# Reshaping an antibody Fv against an actinomycete integrase

Target, an integrase from Actinomycetes (possibly one domain of it): MAACKAVRGMTREELLALPVAVDLDTANKALTIGRSTGYALAKRGEYPVTVLKLGNAYRVVTEELHRLLGVTVGGGAGGTGLAA

Starting Fv, VH and VL, each numbered sequentially from its first residue: VH: QVQLVQSGAEVKKPGSSVKVSCKASGGTFSNYPISWVRQAPGQGLEWMGWINPRFEVANYAQKFQGRVIITADESSNTAYMELNSLKSEDTAVYYCAKISLEIEEGGRPRAILALDIWGQGTMVTVSS VL: DIVLTQTPLSLPVSLGDQASISCRSSQSLVASNGNTYLHWYLQKPGQSPKLLIYKVSRRFSGVPDRFSGSGSGTDFTLKISRVEAEDLGVYFCSQGTQIFNITFGAGTKLELK

Structure prediction before any mutation:
């Protein structure tokens, strides 16, 4: 519909409702990264979160999206990082 | 393209509070986390916390827990940092800065995850 | 917290000299995705910090090629091949590997002899 013209990522509710792992298109929407950009980053190992390649498909763990986007209340010292 | 413009300098007394604003222009505010970083005179940079303006959920450095409140108003493209119970050692320049997830470099996207755009800074002086 | 130790803290130079600044991290800066989010900023007097080098060795837009970054794991270096007057100021390394707990080195002041 009009979604491709609206540069809108997912709402907090949509992000919290995601399954444990999502495909790359879903992760791109969550991060507001264009589809071709997201694929290029994943292919080069530069995607902002960990990308698992399972066969010919890319998968992203939803918890990593939540941490990067700051979706959950991590306002205390208990906020999670992306440290190795 | 994106610019961050901060509110003006402030002089405060000990025990009071200060609220610094950071308005984004020239880009999409809600797609980028905004960090707050301070610098005492003659000293280094100290990260205070960040907020994703779309979700209005803030994360704080442990040192500032309980004294700092970081908020954002997506509709006005403005982030705020409020520091309470001010002391003389809080005298510093306070910066807002945004994090970009990716940039285009030579026609190719690159992940960056760095503070690529900084506000001009807001001097807060705490004196009796 | 990841501690970044910069050396030297002060680096007197003459214009045209090569300058080298070290940043050592208390732990590996390699993130779970395999990338190393070690960045360099320059703060000129009276100005905000500006990004120079991101992810160890990549020059940010508009940064001259006399600036280069290198290193891996815990040891990183910023080099300036020929120092110019506009390069004077304080250089900070920073890590974004812990995006929710960003830390900075103490800074290296590049100044004229």
């Amino acid at each position: 519909m009009a979604a491709c013209k609206a540069v809108r990522g997912m709402t907090r509710e949509e992000l919290l409702a995601l399954p444990v792992a999502v495909d790359l298109d879903t992760a791109n929407k969550a991060l507001t990264i264009g589809r071709s950009t997201g694929y290029a980053l994943a292919k080069r190992g530069e995607y902002p979160v960990t990308v698992l390649k399972l066969g010919n498909a890319y998968r992203v763990v939803t918890e990593e999206l939540h941490r990067l986007l700051g979706v959950t209340v991590g306002g205390g010292a208990g906020g999670t990082g992306l440290a190795a | 393209q994106v610019q961050l413009v901060q509110s003006g300098a402030e002089v405060k007394k000990p025990g009071s509070s200060v609220k610094v604003s950071c308005k984004a222009s020239g880009g999409t505010f809600s797609n980028y986390p905004i960090s707050w970083v301070r610098q005492a005179p003659g000293q280094g940079l100290e990260w205070m916390g960040w907020i994703n303006p779309r979700f209005e959920v803030a994360n704080y450095a442990q040192k500032f827990q309980g004294r700092v409140i970081i908020t954002a108003d997506e509709s006005s493209n403005t982030a705020y940092m409020e520091l309470n119970s001010l002391k003389s050692e809080d005298t510093a320049v306070y910066y807002c800065a945004k994090i970009s997830l990716e940039i285009e470099e030579g026609g190719r996207p690159r992940a960056i995850l760095a503070l690529d755009i900084w506000g001009q800074g807001t001097m807060v002086t705490v004196s009796s | 917290d990841i501690v970044l130790t910069q050396t030297p803290l002060s680096l007197p130079v003459s214009l045209g000299d090569q300058a080298s600044i070290s940043c050592r991290s208390s732990q590996s800066l390699v993130a779970s995705n395999g990338n190393t989010y070690l960045h360099w900023y320059l703060q000129k007097p009276g100005q905000s910090p500006k990004l120079l080098i991101y992810k160890v060795s990549r020059r940010f837009s508009g940064v001259p090629d006399r600036f280069s970054g290198s290193g891996s794991g815990t040891d990183f270096t910023l080099k300036i091949s020929r120092v110019e007057a506009e390069d004077l100021g304080v250089y900070f390394c920073s890590q974004g590997t812990q995006i929710f707990n960003i830390t900075f080195g103490a800074g290296t002041k590049l100044e004229l002899k």

Every structure and every change in binding described here is a computational model's prediction, not a laboratory observation.

## 1. VH L113V with VL A31L

The first variant carried two changes. In CDR-H3, VH L113 became valine; in the starting design this leucine rested against target P48. In CDR-L1, VL A31 became leucine; the alanine had only grazed target A84.

The pair is predicted to impair binding severely, so the starting design remained the current lead. The model could not settle on a reliable placement for either new side chain. Both substitutions kept a hydrophobic residue, and the contacts do not explain so large a drop or say which change caused it.

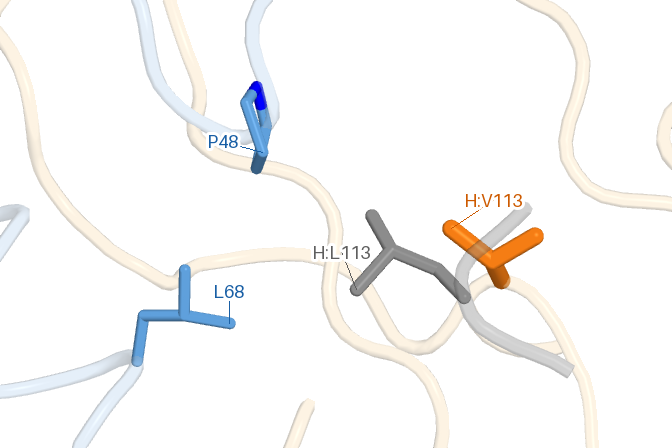
VH L113V, with the variant laid onto the earlier design's pose: old side chain gray, new one orange, target residues P48 and L68 blue. These views use one predicted model apiece and draw its polar contacts as dashes; the text follows the consensus of the predictions, so the two can differ.

## 2. VH R108L with VL A31G

This variant replaced VH R108, a CDR-H3 arginine lying at the edge of target R44, with leucine. It also trimmed VL A31, still only brushing target A84, to glycine.

It ranks lower than the current lead in the predictions, by a plain margin, and neither change was kept. The binding mode was again unresolved, leaving no contacts to interpret. Removing a positive charge near target R44 might have been expected to relieve repulsion, yet the pair gave no sign of a benefit.

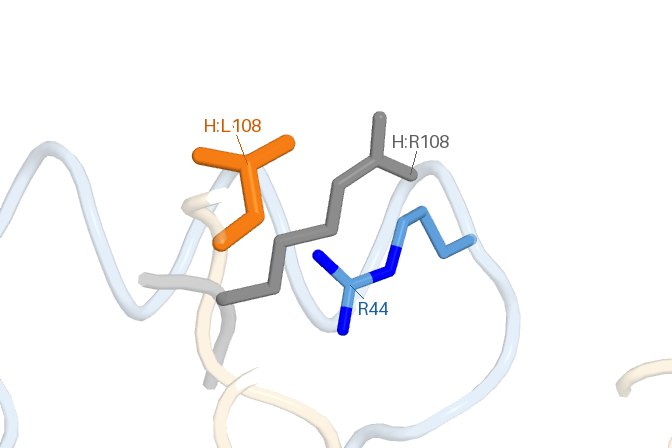
VH R108L, shown beside target residue R44.

## 3. VL F100K

A single change was made here, in CDR-L3. VL F100 had lain against target R67, and lysine took its place.

The variant is predicted to improve binding plainly, and K100 was carried forward. The improvement can be credited to this substitution, since nothing else changed. Its own new contact looks unhelpful: K100 sat near target R67, positive beside positive. The visible gains were next door in CDR-L1, where the side chain of VL N33 hydrogen-bonded to the backbone of target P48, while its backbone hydrogen-bonded to target T50 and the residue also lay against T50. The benefit may therefore be indirect, through a better-seated light chain.

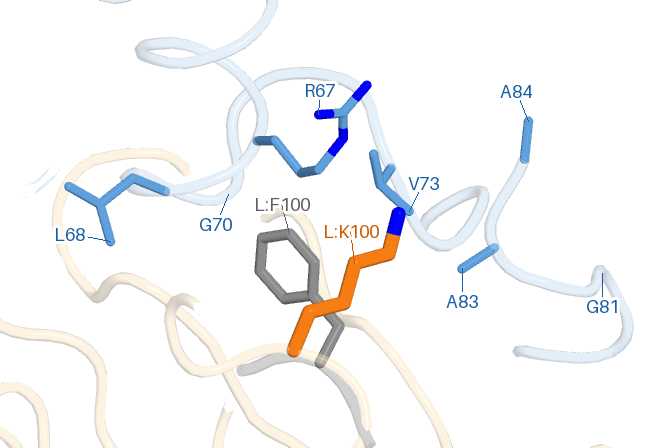
VL F100K, with target residues R67, L68, G70, V73, G81, A83 and A84.

## 4. VH R54Q with VH L113R

Both changes fell in the heavy chain. In CDR-H2, R54 became glutamine; the arginine side chain had hydrogen-bonded to the backbone of target G9 and M10 and lain against G9. In CDR-H3, L113, in contact with target P48, became arginine.

Together they are expected to make a much weaker binder, and the current lead stood. Q54 kept the bond to the M10 backbone but lost G9. R113 hydrogen-bonded to the backbone of target P48 and covered L68. Elsewhere, VH F55 lost its contact with target L69 and V57 lost V71, while L101 and A111 gained contacts at P48 and E46. Loosening of CDR-H2 is a possible reason, but the mixed contacts do not account for the size of the loss.

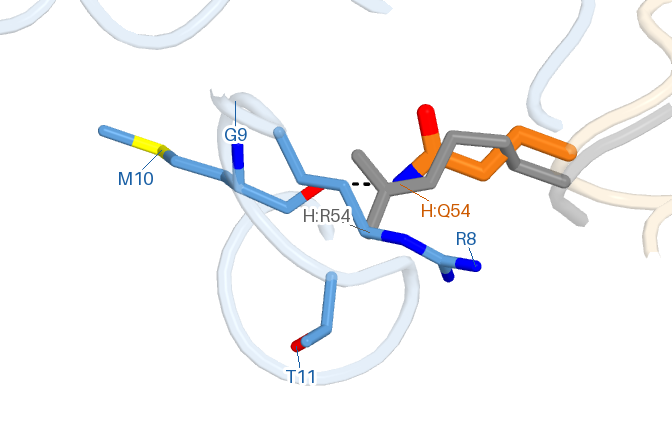
VH R54Q, with target residues R8, G9, M10 and T11.

## 5. VH L113W with VL S32Y

Here VH L113, again resting on target P48, became tryptophan. In CDR-L1, VL S32 became tyrosine; the serine had hydrogen-bonded to target T50 through both its backbone and its side chain.

The predicted ranking fell far below the current lead, and both changes were dropped. No dependable pose emerged for either aromatic residue. Tyrosine is much larger than serine and may not have fitted where S32 met T50, though the tryptophan could equally have been responsible.

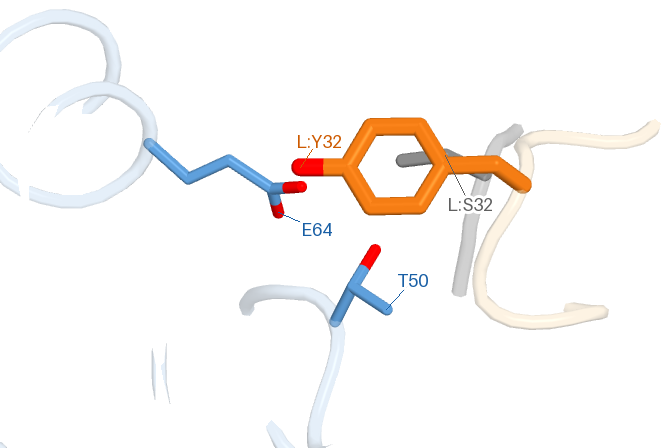
VL S32Y, with the variant laid onto the earlier design's pose, beside target residues T50 and E64.

## 6. VH E102V with VH A111S

Two CDR-H3 positions changed. E102, which had touched target I33, became valine. A111, with only slight contact to target L41, E46 and P48, became serine.

This variant is predicted to be a plainly stronger binder and became the current lead, with V102 and S111 both retained. V102 settled against target L41. S111 formed hydrogen bonds with target E46 through both its backbone and its side chain, and also lay against P48. VH R110 now covered part of E46, and VL K55 formed a salt bridge with it. In exchange, VH L113 lost P48, and VL N33 lost its hydrogen bonds to P48 and T50.

A likely reason is better matching: a nonpolar side chain facing L41 and a small polar one facing E46. The shares of the two changes cannot be separated.

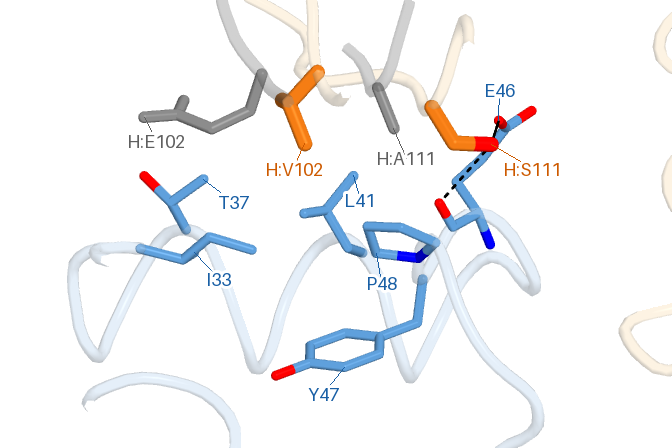
VH A111S and E102V, with target residues I33, T37, L41, E46, Y47 and P48.

## 7. VH N31T with VH L113R

In CDR-H1, N31, which lightly touched target V7 and T32, became threonine. In CDR-H3, L113 became arginine; by now the leucine made only marginal contact with target P48 and L68.

The pair ranks plainly higher in the predictions, and T31 and R113 joined the current lead. T31 still only skimmed target T32. R113 hydrogen-bonded to the backbone of P48 and lay along L68. The pose shifted, and the light chain gained contacts: VL S32 hydrogen-bonded to target E64, while VL N33 regained the P48 backbone and touched V49.

Arginine can combine a polar end with a long aliphatic stem, which suits this mixed surface. Yet R113 had made the same contacts in the much weaker variant with R54Q, so they cannot be the whole explanation.

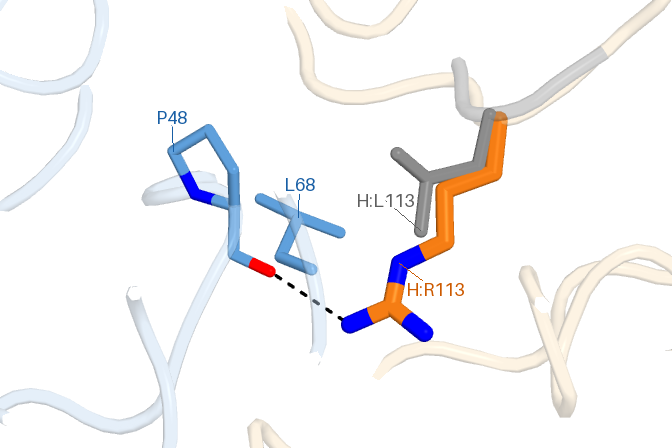
VH L113R, with target residues P48 and L68.

## 8. VH L101Y with VH S111D

This variant changed CDR-H3 again. L101, lying on target L68, became tyrosine. S111, with its hydrogen bonds to target E46 and its contact with P48, became aspartate.

Predicted binding was about level with the current lead, so neither change was adopted. Y101 kept L68, added P48 and hydrogen-bonded to the backbone of L68. D111 stayed against E46 but lost the hydrogen bonds, and the VL K55 salt bridge to E46 also disappeared. Placing an acid beside the acidic E46 probably carried a cost, which the tyrosine's added contacts may have offset.

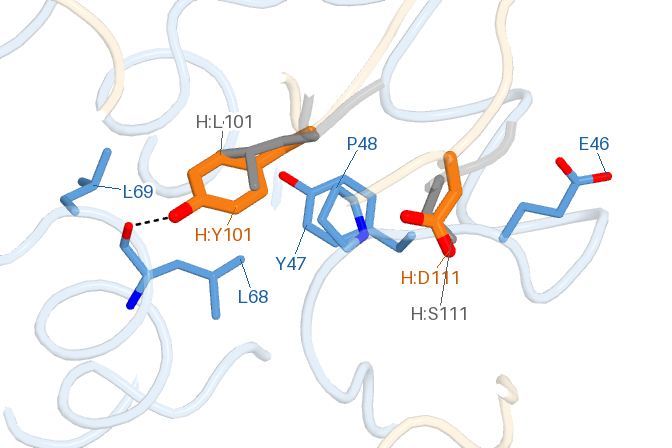
VH S111D and L101Y, with target residues E46, Y47, P48, L68 and L69.

## 9. VH R54Y with VH R108Y

Two heavy-chain arginines became tyrosine. R54 had hydrogen-bonded to the backbone of target A30, and R108 had lain against target R44.

The variant is expected to bind far more weakly, and the current lead was unchanged. Neither tyrosine had a trustworthy placement, so the contacts offer no explanation. With both arginines removed together, the loss cannot be assigned to one of them.

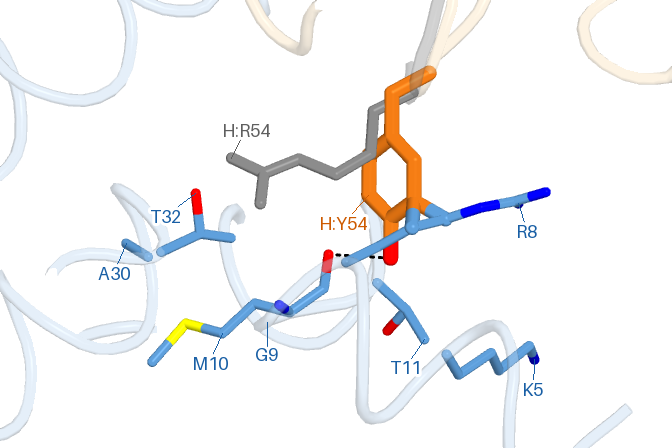
VH R54Y, with target residues K5, R8, G9, M10, T11, A30 and T32.

## 10. VH P109I with VL N35D

In CDR-H3, P109, nestled against target T37 and L41, became isoleucine. In CDR-L1, VL N35, whose side chain hydrogen-bonded to the backbone of target G45, became aspartate.

A large loss of binding is predicted, and both changes were discarded. The Fv adopted a different pose, in which I109 touched target E46 instead of T37 and L41, and D35 kept only a faint contact with T50. A new negative charge in a region containing E46 may have been unfavorable, but the proline's lost contacts are an equally plausible cause.

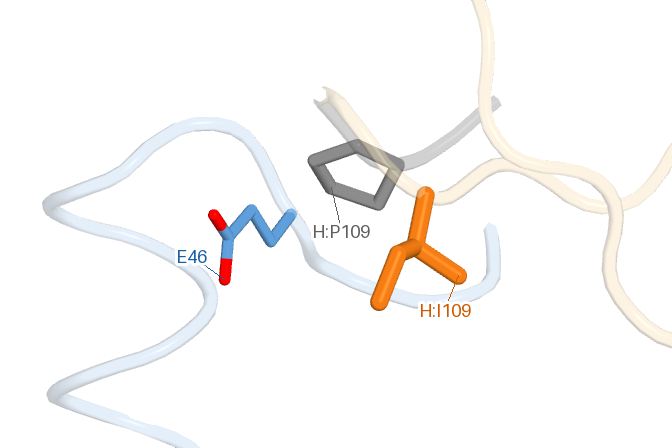
VH P109I, with the old binder laid onto the new pose, beside target residue E46.

## 11. VH R54Q with VL N35L

VH R54, hydrogen-bonded to the backbone of target A30, became glutamine. VL N35, hydrogen-bonded to the backbone of target G45, became leucine.

Binding is predicted to improve plainly, and Q54 and L35 entered the current lead. Q54 hydrogen-bonded to the backbone of target M10 and to T32, while L35 lay against E46. After a shift in pose, VH N59 hydrogen-bonded to the backbone of target G70 and touched it, and VL K100 also reached G70. VH V57 lost V73, and the side chain of VH S111 lost its hydrogen bonds to E46.

Glutamine's uncharged, polar side chain probably suited this mixed site. Q54 had lacked the T32 bond in the earlier, much weaker variant with L113R, so its value appears to depend on its surroundings.

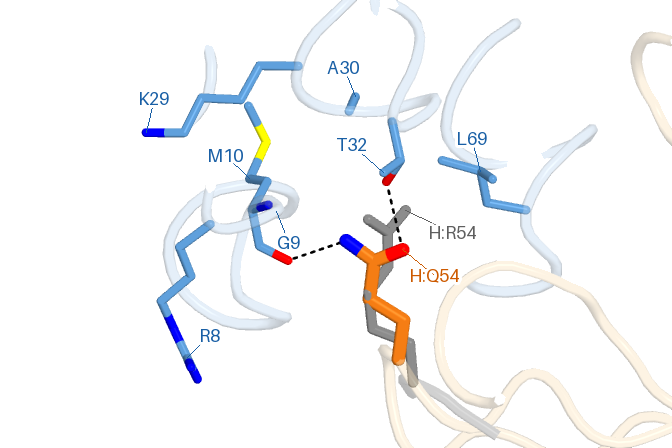
VH R54Q, with target residues R8, G9, M10, K29, A30, T32 and L69.

## 12. VH E56D with VH V57T

Two neighbors in CDR-H2 changed. E56, at the fringe of target R12, became aspartate. V57, resting on target G70 and V71, became threonine.

The prediction showed no meaningful difference, and the current lead kept E56 and V57. D56 remained at the fringe of R12. T57 still touched V71 and exchanged its packing against G70 for a side-chain hydrogen bond to the G70 backbone. That exchange of nonpolar for polar contact may have roughly balanced.

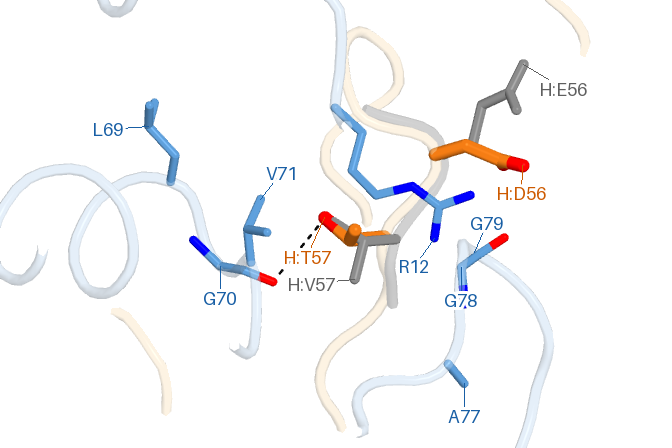
VH V57T and E56D, with target residues R12, L69, G70, V71, A77, G78 and G79.

## 13. VH S30R with VH E56D

In CDR-H1, S30, which had no lasting contact with the target, became arginine. E56, just touching target R12, again became aspartate.

This variant is expected to bind about as well as the current lead, which was left as it was. R30 came near target R8, D56 lost its steady contact, and VH T31 moved off target T32. Two positive charges facing each other would offer little attraction, which may be why the added reach of arginine brought no benefit.

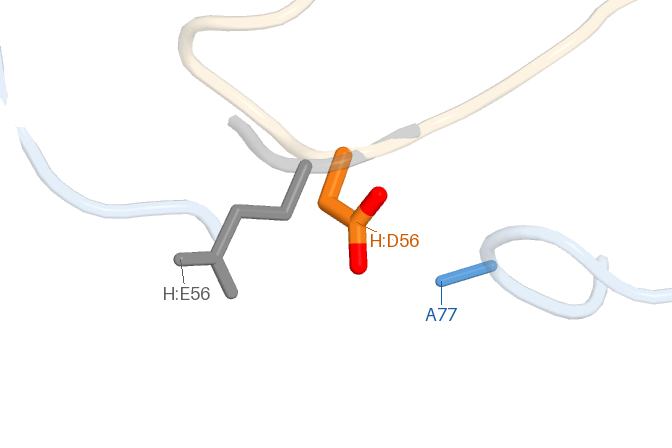
VH E56D, beside target residue A77.

## 14. VH E56D

This time the E56 change stood alone. The glutamate still had only a slight contact with target R12.

Predicted binding was again essentially unchanged, and E56 stayed. D56 lightly touched R12 and T80, while VH V57 and N59 lost their packing against target G70. Aspartate keeps glutamate's negative charge on a shorter side chain, so a neutral result is reasonable for a residue with so little contact.

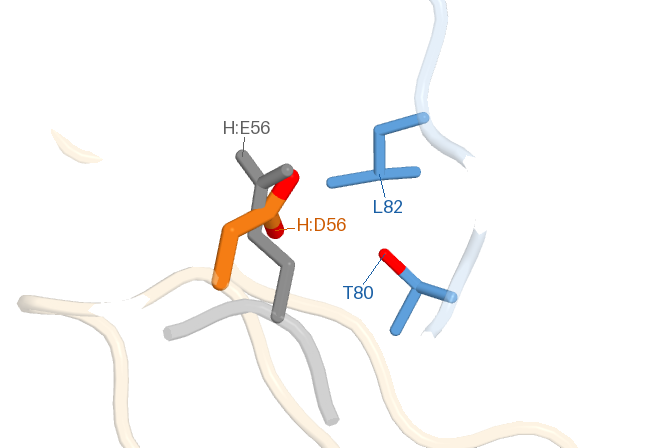
VH E56D, with target residues T80 and L82.

## 15. VH W50L with VH S111Y

In CDR-H2, W50, lying across target L69 and G70, became leucine. In CDR-H3, S111, hydrogen-bonded through its backbone to target E46 and in contact with P48, became tyrosine.

The variant ranks far lower in the predictions, and neither change was accepted. L50 had no lasting contact with the target. Y111 kept P48 but lost the hydrogen bonds to E46. The pose shifted, and VH T31 lost T32, N52 lost the L69 backbone and Q54 lost T32. Leucine is smaller than tryptophan and lacks its flat aromatic surface, a likely contributor, although Y111 may also have done harm.

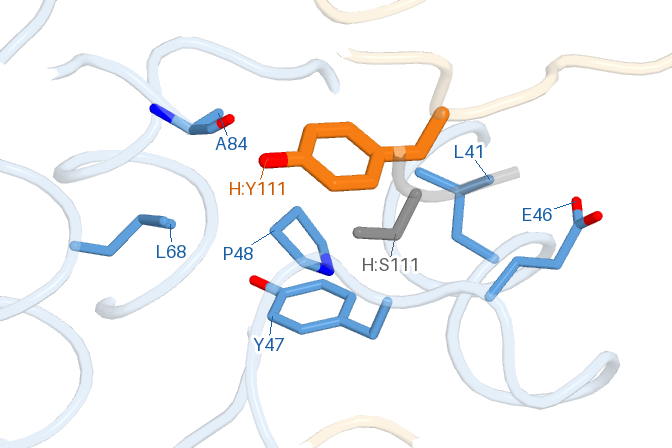
VH S111Y, with target residues L41, E46, Y47, P48, L68 and A84.

## The best design

The best design was the lead established by VH R54Q with VL N35L. Relative to the start, it carried VH N31T, R54Q, E102V, A111S and L113R, and VL N35L and F100K. It is predicted to bind far better than the starting Fv.

Final Fv, VH and VL: VH: QVQLVQSGAEVKKPGSSVKVSCKASGGTFSTYPISWVRQAPGQGLEWMGWINPQFEVANYAQKFQGRVIITADESSNTAYMELNSLKSEDTAVYYCAKISLVIEEGGRPRSIRALDIWGQGTMVTVSS VL: DIVLTQTPLSLPVSLGDQASISCRSSQSLVASNGLTYLHWYLQKPGQSPKLLIYKVSRRFSGVPDRFSGSGSGTDFTLKISRVEAEDLGVYFCSQGTQIKNITFGAGTKLELK

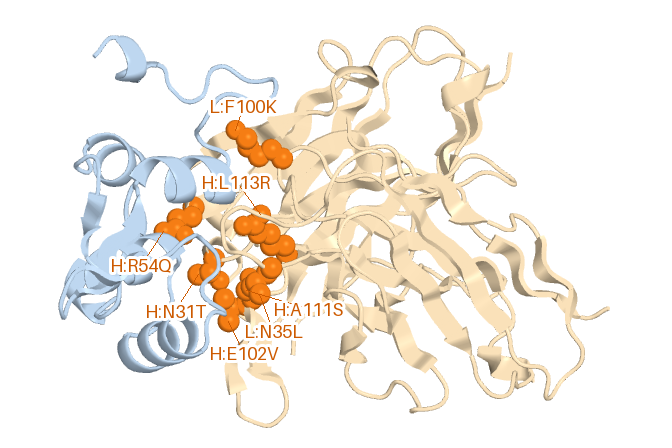
The whole final complex, with the target pale blue, the binder pale orange and the side chains that differ from the start as orange spheres.

## What this target wants from a binder

The predictions favor a heavy chain that covers the nonpolar surface around target L69, G70 and V71. In the final model, VH W50, F55 and V57 do much of this, while N52 and N59 hydrogen-bond to the backbone there. A large aromatic residue at VH 50 looks worth keeping, though its only replacement was tested alongside S111Y. Threonine appears tolerable at VH 57.

At VH 54, glutamine can serve target M10 and T32, but it succeeded in one combination and failed in another. Tyrosine there accompanied a large loss.

In CDR-H3, a nonpolar residue at VH 102 suits target L41, and proline at VH 109 fits against T37, A40 and L41. A small residue at VH 111 lets the backbone engage E46; serine was part of an improvement, aspartate part of a neutral result and tyrosine part of a large loss. At VH 113, arginine can bridge P48 and L68, but its benefit depended on the accompanying changes. Valine and tryptophan there appeared only in much weaker variants. VH R108 is best left alone for now, since both variants that replaced it were predicted to be weaker, despite its closeness to target R44.

On the light chain, lysine at VL 100 has the clearest support because it was tested alone. In the final model it touches G70 and hydrogen-bonds to T72. A small polar residue at VL 32 and asparagine at VL 33 suit the polar stretch from Y47 to T50. Leucine at VL 35 is favored over aspartate, with the caution that each came with a second change. VL K55 offers a positive partner for E46.

What to avoid, on this evidence, is extra negative charge near E46, bulk at VL 32 or VH 111, and the loss of the broad contact made by W50. Changes at the fringe, such as VH E56D, are expected to matter little.